The target is a Knr4/Smi1-like domain-containing protein from Gammaproteobacteria, or possibly one domain of it: MDALNKIYLPPKDRAGIPPKSGWSHLEQQVGVTFPRDFKEITEAYGSGAFSSFLFLINPFEEYEGYDYLSDITRITDADAELSKQTFFTQSPYPNKSGLFPLAATDNGDTIYFKPSQDIDCYDLYLYDSRRGNNEVYNMTLADFIGEWASGQLKSKILEAPDNTDFQQ

The starting design is an 84-residue minibinder: MFDFDKSNEEQDDFIDNASDEEKQEVIDELEEYLENDKPDELRRAIAEHLIRLLKALIEGNMKAAHPIFHNFSQALQVLKVRAQ

Predicted structure:
């Protein structure tokens, strides 16, 4: 979190902030314990996009017609079908320990985590469905975004951003 | 003009650069398409996502536009893969 907040200024007036007890209720509904830093980023920034490009799939989105559980199901079903055309071998949620989406990009990429018992140490799966590419990173979402934003992330899918603005 | 066969780059360019009037024209075309053409479930979903996206963009609701665009992009990619 500290590295991310040095690169991006959290917005003054945030939207899509979790209500009291929102995380525990949500975790019971989905049957997945979220990474610590996914919760922290969601709380600090709310809804919006890092460099107008990379955004968290915020469970507490406020736009009309949004249903988080339906959205998660739709995302994972789409990528499960798309992954049959690649060597992406991981099963998506709701399968046991299935990849669960945390973030996405304006290129149609999805960033998943593999659920584990350690909320501070997990794998991220970056899937580029348009080109059929995937990458795996053993790092937290906060570190991933920080490395991407600072140009340190070695990725064939993501180019470094040209700004450090968080867009609402 | 609405076209499922546009490249990802052409679609992204329209979304990024079209005027509100041009976006509204596409919304109107998609609504007629949904009513008159009886599309299959996948094409219906793509059209519905695009309508929602364009409305969010006209309203300036970027917080909603990002996740809706993701929905649209994934559905469109599924269509392209099935056509191969």
């Amino acid at each position: 979190m500290d590295a991310l907040n040095k690169i991006y200024l959290p917005p003054k007036d945030r939207a899509g902030i979790p209500p009291k007890s929102g995380w525990s209720h949500l975790e019971q509904q989905v049957g997945v314990t979220f990474p610590r830093d996914f919760k922290e980023i969601t709380e600090a920034y709310g809804s919006g996009a890092f460099s107008s490009f990379l955004f968290l799939i915020n469970p507490f989105e406020e736009y009309e017609g949004y249903d988080y559980l339906s959205d998660i199901t739709r995302i994972t079903d789409a990528d499960a079908e798309l992954s049959k055309q690649t060597f992406f071998t991981q099963s998506p949620y709701p399968n046991k320990s299935g990849l669960f989406p945390l973030a996405a990009t304006d290129n149609g990429d999805t960033i998943y985590f593999k659920p584990s018992q350690d909320i501070d140490c997990y794998d991220l799966y970056l899937y580029d469905s348009r080109r059929g590419n995937n990458e795996v990173y053993n790092m937290t979402l906060a570190d991933f975004i920080g490395e991407w934003a600072s140009g340190q992330l070695k990725s064939k899918i993501l180019e470094a951003p040209d700004n450090t603005d968080f867009q609402q | 003009m609405f076209d499922f066969d546009k490249s990802n780059e052409e679609q992204d360019d329209f979304i990024d650069n079209a005027s509100d009037e041009e976006k509204q024209e596409v919304i109107d075309e998609l609504e007629e398409y949904l009513e008159n053409d009886k599309p299959d479930e996948l094409r219906r979903a793509i059209a519905e996502h695009l309508i929602r996206l364009l409305k969010a963009l006209i309203e300036g609701n970027m917080k909603a536009a990002h996740p809706i665009f993701h929905n649209f992009s994934q559905a469109l990619q599924v269509l392209k893969v099935r056509a191969q």

The site combines a target helix running from Asp71 to Leu82, strand residues such as Phe55 and Thr110, and loops bearing Tyr63, Asp106, Arg130 and Gln167. The binder meets it mainly with its fourth helix, while its first helix reaches the target's Arg130. Every structure and binding outcome here is computed, and none is measured. Each round tests one substitution on the current lead, the best design so far, which at first is the starting design.

Q: Does predicted binding get worse or better when the binder's glutamine 77 is changed to methionine?

A: Much worse, most likely. Gln77, in the fourth helix, rests against the target's Leu82 and Arg130. With methionine there, the binder cannot be placed on the target with confidence, so there are no new contacts to compare. Methionine is similar in length but lacks the polar amide, which suggests that a purely hydrophobic side chain is a poor match for this partly polar spot. The starting design remains the lead.

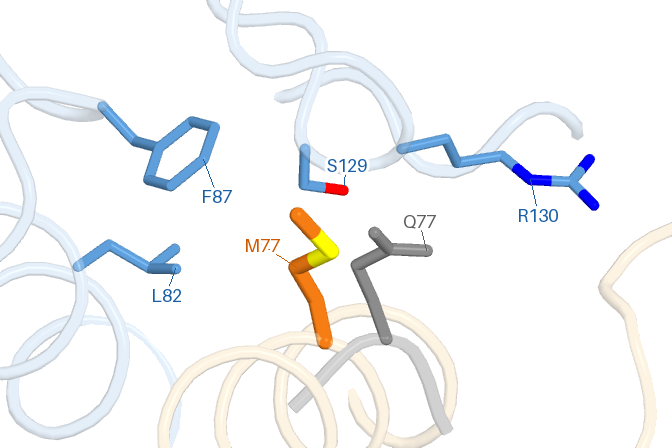
Glutamine 77 to methionine, with the old side chain in gray, the new one in orange, and the target's Leu82, Phe87, Ser129 and Arg130 in blue. These views use one predicted model apiece and draw its polar contacts as dashes; only those that persist from model to model count as bonds in the text.

Q: Suppose the binder's lysine 63 is changed to arginine. Would that be an upgrade for binding?

A: Yes, a predicted upgrade. Near the start of the fourth helix, Lys63 lies against the target's Ala15, Ser47 and Gln168, and arginine keeps the same partners. The contacts therefore do not explain the gain. One possibility is that arginine's broad, flat guanidinium group covers this loop surface better while preserving the positive charge. Arg63 is carried forward in the new lead.

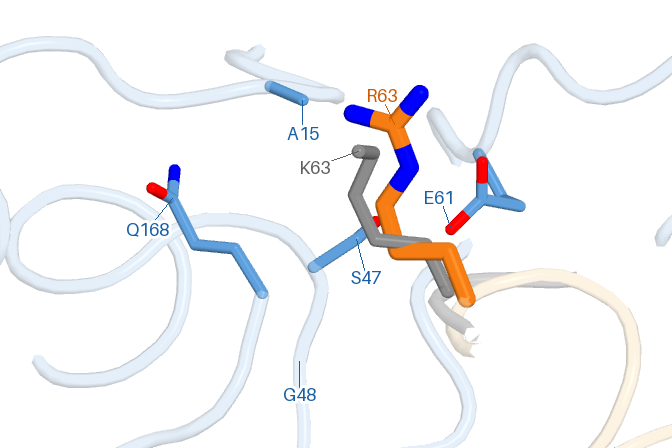
Lysine 63 to arginine, with the target's Ala15, Ser47, Gly48, Glu61 and Gln168.

Q: Might changing the binder's glutamine 77 to arginine be expected to weaken binding?

A: Yes, far poorer binding is expected. In the current lead, Gln77 touches the target's Leu82, Ser129 and Arg130. Arginine retains these contacts and adds a hydrogen bond to the backbone of Ser129, so the contacts alone give no warning. It may be costly to put a larger, positive side chain beside the target's Arg130. Together with the methionine result, this suggests that the position prefers a side chain that is both polar and neutral. Gln77 stays.

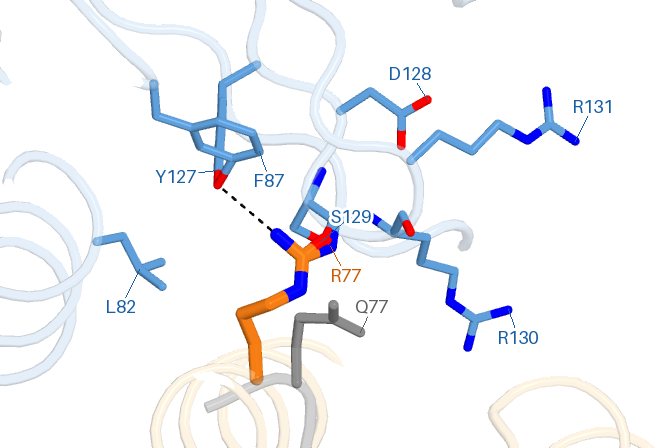
Glutamine 77 to arginine, with target residues including Leu82, Ser129, Arg130 and Arg131.

Q: Does changing the binder's histidine 49 to asparagine improve recognition of the target?

A: No; predicted recognition is about the same. His49, in the third helix, leans on the target's Arg74, whereas the smaller asparagine makes no lasting contact with the target. Since losing the contact costs so little, it is probably peripheral. The lead keeps His49.

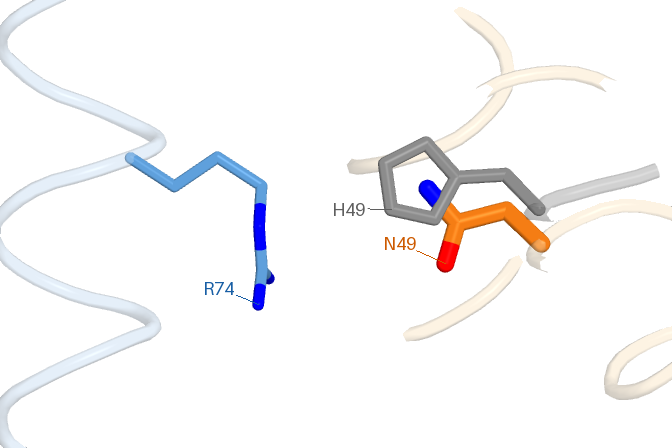
Histidine 49 to asparagine, with the target's Arg74.

Q: Does changing the binder's phenylalanine 69 to arginine reduce its affinity for the target?

A: No, predicted affinity increases. Phe69, in the fourth helix, sets a hydrophobic ring against the target's acidic Asp106. Arginine lies against the same residue, without a modelled salt bridge, while the binder's Asn71 stops packing against the target's Arg74. A flexible, polar side chain plausibly makes a better neighbor for a carboxylate than a nonpolar ring does, although this round cannot separate polarity from charge. Arg69 joins Arg63 in the new lead.

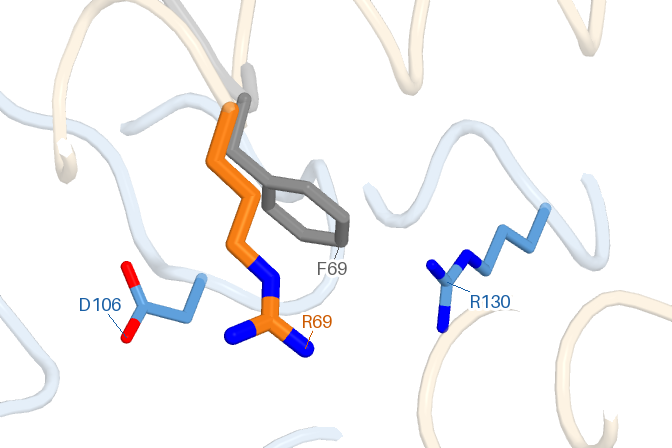
Phenylalanine 69 to arginine, with the target's Asp106 and Arg130.

Q: With Arg69 now in the binder, does predicted binding get worse or better on changing its histidine 49 to asparagine?

A: Most likely neither. Once again the histidine's contact with the target's Arg74 disappears, and asparagine finds no stable replacement. This time the binder's Arg52 also loses its hydrogen bond to the backbone of the target's Glu64. These third-helix contacts appear to contribute little, and the lead is unchanged.

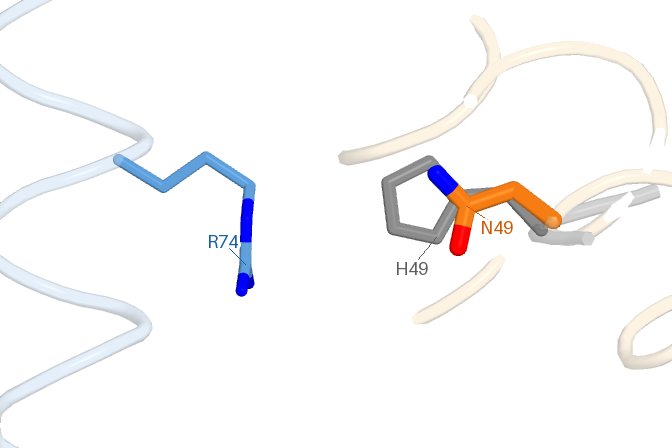
Histidine 49 to asparagine in the Arg69 design, with the target's Arg74.

Q: Suppose the binder's methionine 62 is changed to proline. Would that be an upgrade?

A: No, more of a wash in the prediction. Met62 rests on the target's Gln167, and so does proline. Proline often disrupts the middle of a helix but is readily accepted at the beginning, where this residue sits, which may explain the tolerance. Met62 is retained.

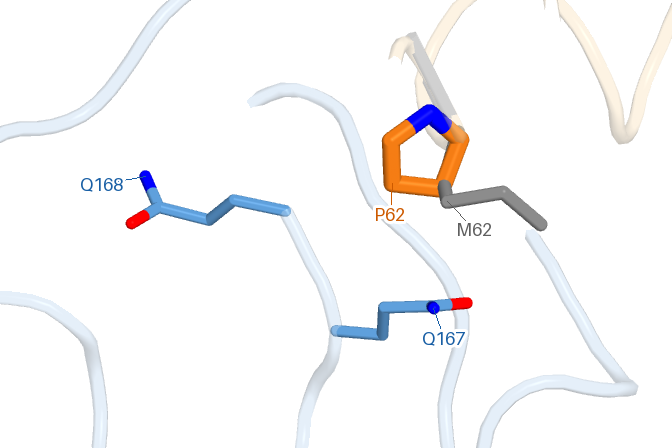
Methionine 62 to proline, with the target's Gln167 and Gln168.

Q: Might changing the binder's arginine 63 to glutamate be expected to weaken binding?

A: Yes, much weaker binding is expected. Arg63 sits against the target's Ala15, Ser47 and Gln168, but the glutamate variant yields no reliable binding arrangement. The substitution shortens the side chain and reverses its charge, with the target's Glu61 nearby. Arginine ahead of lysine, and glutamate far behind arginine, suggests a preference for a long, positive side chain, though length and charge are not tested separately. Arg63 stays.

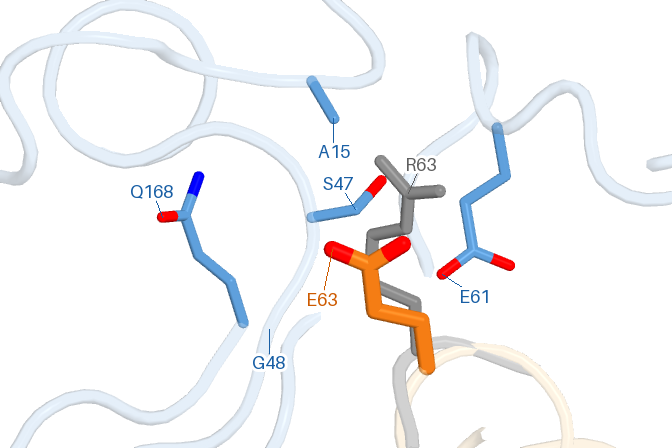
Arginine 63 to glutamate, with the target's Ala15, Ser47, Gly48, Glu61 and Gln168.

Q: Does changing the binder's asparagine 8 to glutamate improve recognition of the target?

A: No; modelled recognition is essentially unaffected. Asn8, in the first helix, touches the target's Arg130. Glutamate offers a complementary charge, yet it simply touches the same residue without forming a salt bridge. The binder's Asp12 already pairs with Arg130, so another acid may have little to add. The lead keeps Asn8.

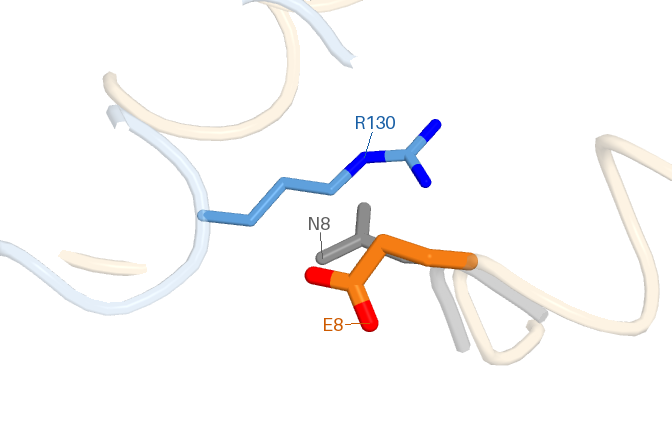
Asparagine 8 to glutamate, with the target's Arg130.

Q: Does changing the binder's arginine 82 to lysine reduce its affinity for the target?

A: No, computed affinity seems steady. Near the end of the fourth helix, Arg82 forms a salt bridge with the target's Glu81, which lysine only grazes. Salt bridges at the edge of an interface compete with water and often contribute little, and that may be true here. Lysine also preserves the positive charge. Arg82 remains in the lead.

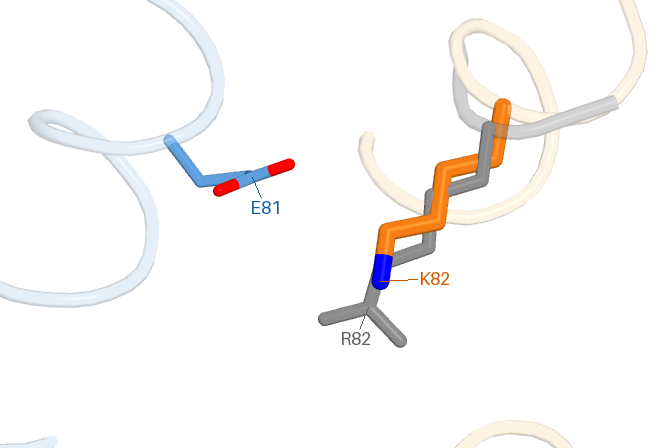
Arginine 82 to lysine, with the target's Glu81.

Q: Does predicted binding get worse or better when the binder's arginine 43 is changed to isoleucine?

A: Most likely neither. This third-helix position has no persistent contact with the target as either residue. Trading a long, charged side chain for a branched, hydrophobic one is a large chemical change, but it apparently happens too far from the site to matter. Arg43 is kept.

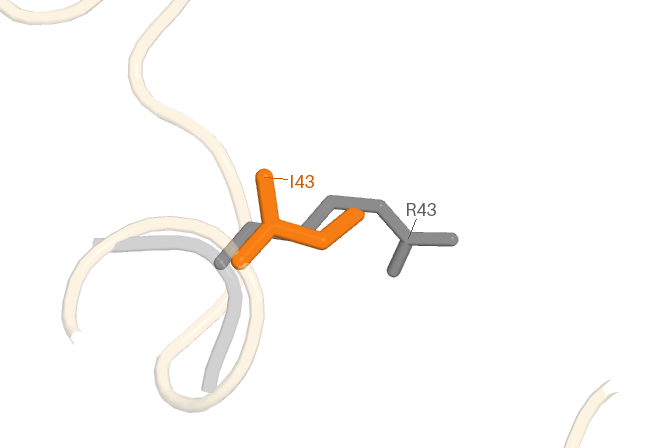
Arginine 43 to isoleucine, with no target residue near enough to be drawn.

Q: Suppose the binder's serine 73 is changed to asparagine. Would that be an upgrade?

A: No, it is predicted to be a wash. Ser73, in the fourth helix, only brushes the target's Asp106, Gly108 and Arg130. The longer asparagine lies against Gly108 and forms hydrogen bonds with Arg130 and the backbone of Asp106. Elsewhere, the binder's Asn71, Gln77 and Val81 gain contacts with the target's Arg74, Ser129 and Gln85, respectively.

The richer set of contacts does not account for the flat result. Perhaps the new hydrogen bonds merely replace those the same groups would make with water. The lead keeps Ser73.

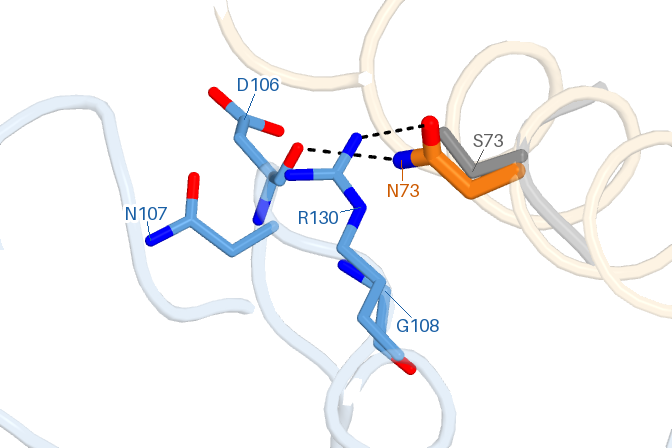
Serine 73 to asparagine, with the target's Asp106, Asn107, Gly108 and Arg130.

Q: Might changing the binder's isoleucine 51 to valine be expected to weaken binding?

A: No; binding is expected to be similar. Neither side chain engages the target consistently from this position in the third helix. Valine is a slightly smaller residue with the same branched, hydrophobic character, so it presumably disturbs the binder very little. Ile51 stays.

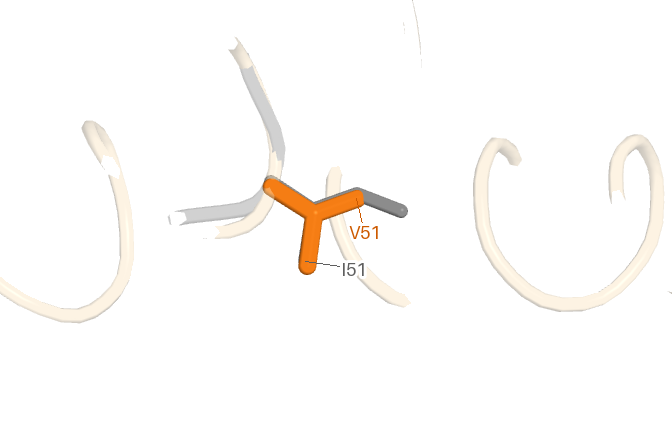
Isoleucine 51 to valine, with no target residue close enough to appear.

Q: Does changing the binder's arginine 69 to glutamine improve recognition of the target?

A: No; predicted recognition holds about level. Glutamine lies against the target's Asp106 as arginine does, and the binder's Ser73 gains a hydrogen bond to that residue's backbone. Because a neutral side chain does about as well, the earlier gain over phenylalanine probably does not require a positive charge. Polarity, or simply removal of the ring, is a likelier reason. The lead retains Arg69.

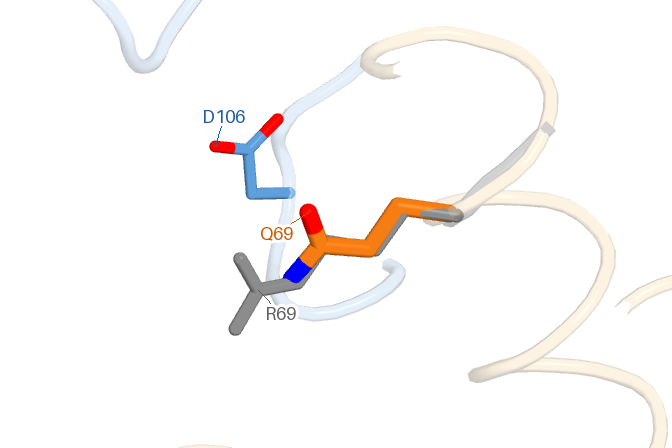
Arginine 69 to glutamine, with the target's Asp106.

Q: Does changing the binder's valine 81 to leucine reduce its affinity for the target?

A: No, affinity seems steady in the prediction. Val81, late in the fourth helix, makes a hydrophobic contact with the target's Leu82. Leucine preserves it and reaches on to the target's Gln85. Either aliphatic side chain appears adequate, and extra reach toward a polar residue brings no evident benefit. Val81 is kept.

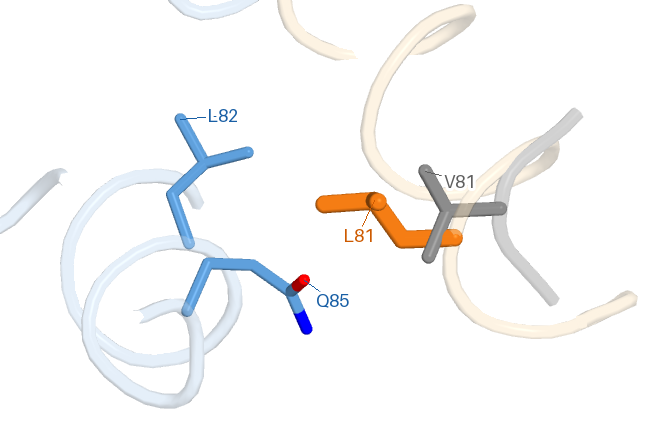
Valine 81 to leucine, with the target's Leu82 and Gln85.

Q: Does predicted binding get worse or better when the binder's arginine 69 is changed to lysine?

A: Most likely neither. Where arginine rests against the target's Asp106, lysine forms a hydrogen bond to its backbone, but also brings its positive charge close to the target's Arg130.

Other contacts shift as well. The binder's Asn71 packs against the target's Arg74, and the binder's Ser73 and Gln77 gain hydrogen bonds to the target's Arg130 and Ser129 backbone, respectively. Meanwhile the binder's Arg52 loses its bond to the target's Glu64 backbone, and the binder's His70 and Gln74 lose some contact with the target's Ile75. These changes may roughly cancel, and the result fits a position that accepts several long, polar side chains. Arg69 stays.

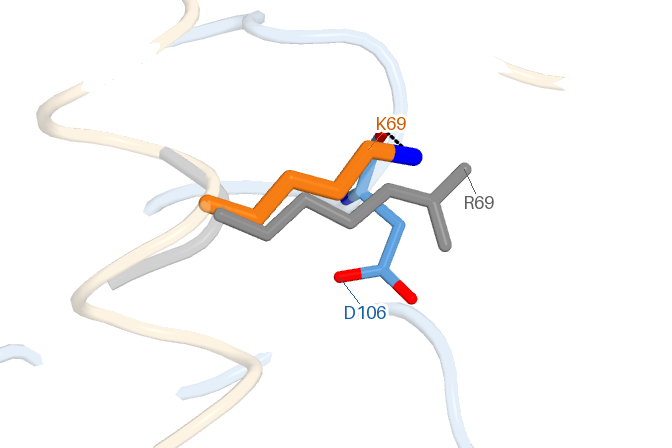
Arginine 69 to lysine, with the target's Asp106.

Q: Suppose the binder's proline 67 is changed to alanine. Would that be an upgrade?

A: No, the prediction is close to even. Pro67, in the fourth helix, sits against the target's aromatic Phe55 and Tyr63. Alanine keeps only the Tyr63 contact, and the binder's Arg52 loses its hydrogen bond to the target's Glu64 backbone. Alanine suits a helix well, which might offset the reduced packing. The lead keeps Pro67.

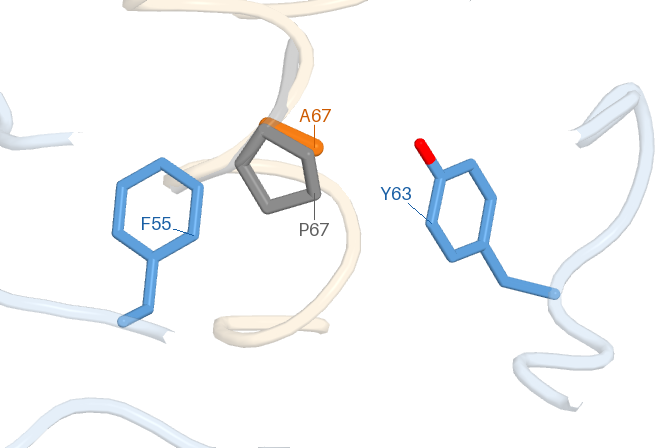
Proline 67 to alanine, with the target's Phe55 and Tyr63.

Q: Might changing the binder's histidine 66 to glycine be expected to weaken binding?

A: Yes, far weaker binding is expected. From the fourth helix, His66 nestles against the target's Ala49, Ser52 and Phe55 and forms hydrogen bonds with Asp106 and Gln167. Glycine, having no side chain, is left with only glancing contact with Phe55 and Asp106. The binder's Met62 also loses touch with the target's Gln167, and a new hydrogen bond from the binder's Ser73 to the target's Asp106 backbone does not compensate.

Histidine appears to anchor the helix by supplying both a ring for packing and nitrogens for hydrogen bonding. Glycine may also loosen the helix itself. His66 stays.

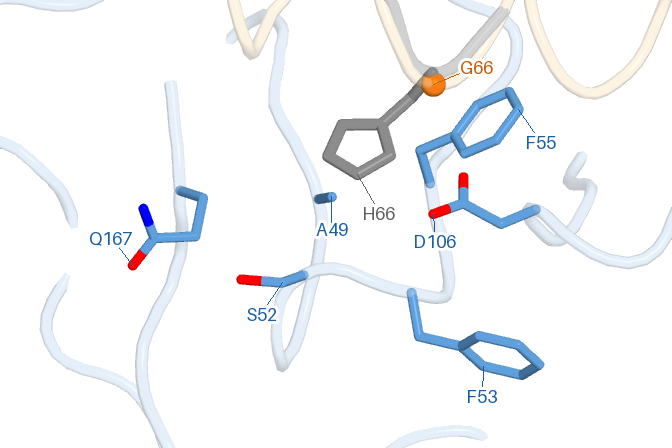
Histidine 66 to glycine, with the target's Ala49, Ser52, Phe53, Phe55, Asp106 and Gln167.

The best design overall carries two substitutions, lysine 63 to arginine and phenylalanine 69 to arginine. It is predicted to bind far better than the starting design, and its interface is modelled with confidence.

Its sequence is: MFDFDKSNEEQDDFIDNASDEEKQEVIDELEEYLENDKPDELRRAIAEHLIRLLKALIEGNMRAAHPIRHNFSQALQVLKVRAQ

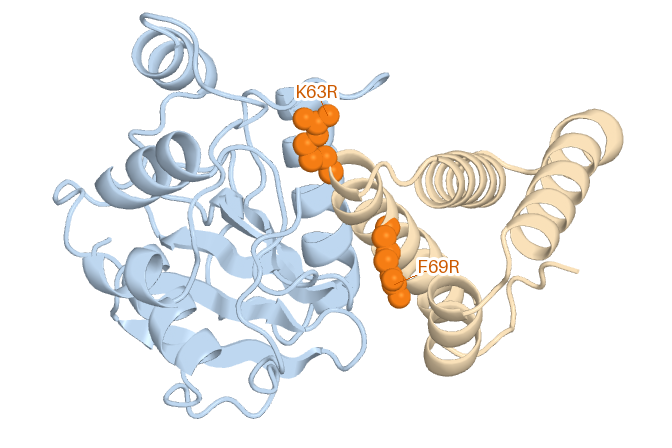
The whole final complex, with the target in pale blue, the binder in pale orange, and the side chains that differ from the start as orange spheres.

For this target, the predictions favor an interface carried by the binder's fourth helix. They favor histidine at 66, packing and hydrogen bonding among the target's Phe55, Asp106 and Gln167; a long, positive side chain at 63, with arginine the best of those tried; and neutral, polar glutamine at 77, between the target's Leu82 and Arg130. At 69, beside the target's Asp106, arginine is preferred to phenylalanine, and glutamine or lysine serves about as well as arginine.

The binder's His70 and Gln74 form hydrogen bonds at the center of the site, and its Asp12 pairs with the target's Arg130, but their importance is untested. Binder positions 8, 43, 49, 51, 62, 67, 73, 81 and 82 tolerate the substitutions tried without a clear gain, even where contacts are added. The predictions argue most strongly against glutamate at 63, glycine at 66, and methionine or arginine at 77.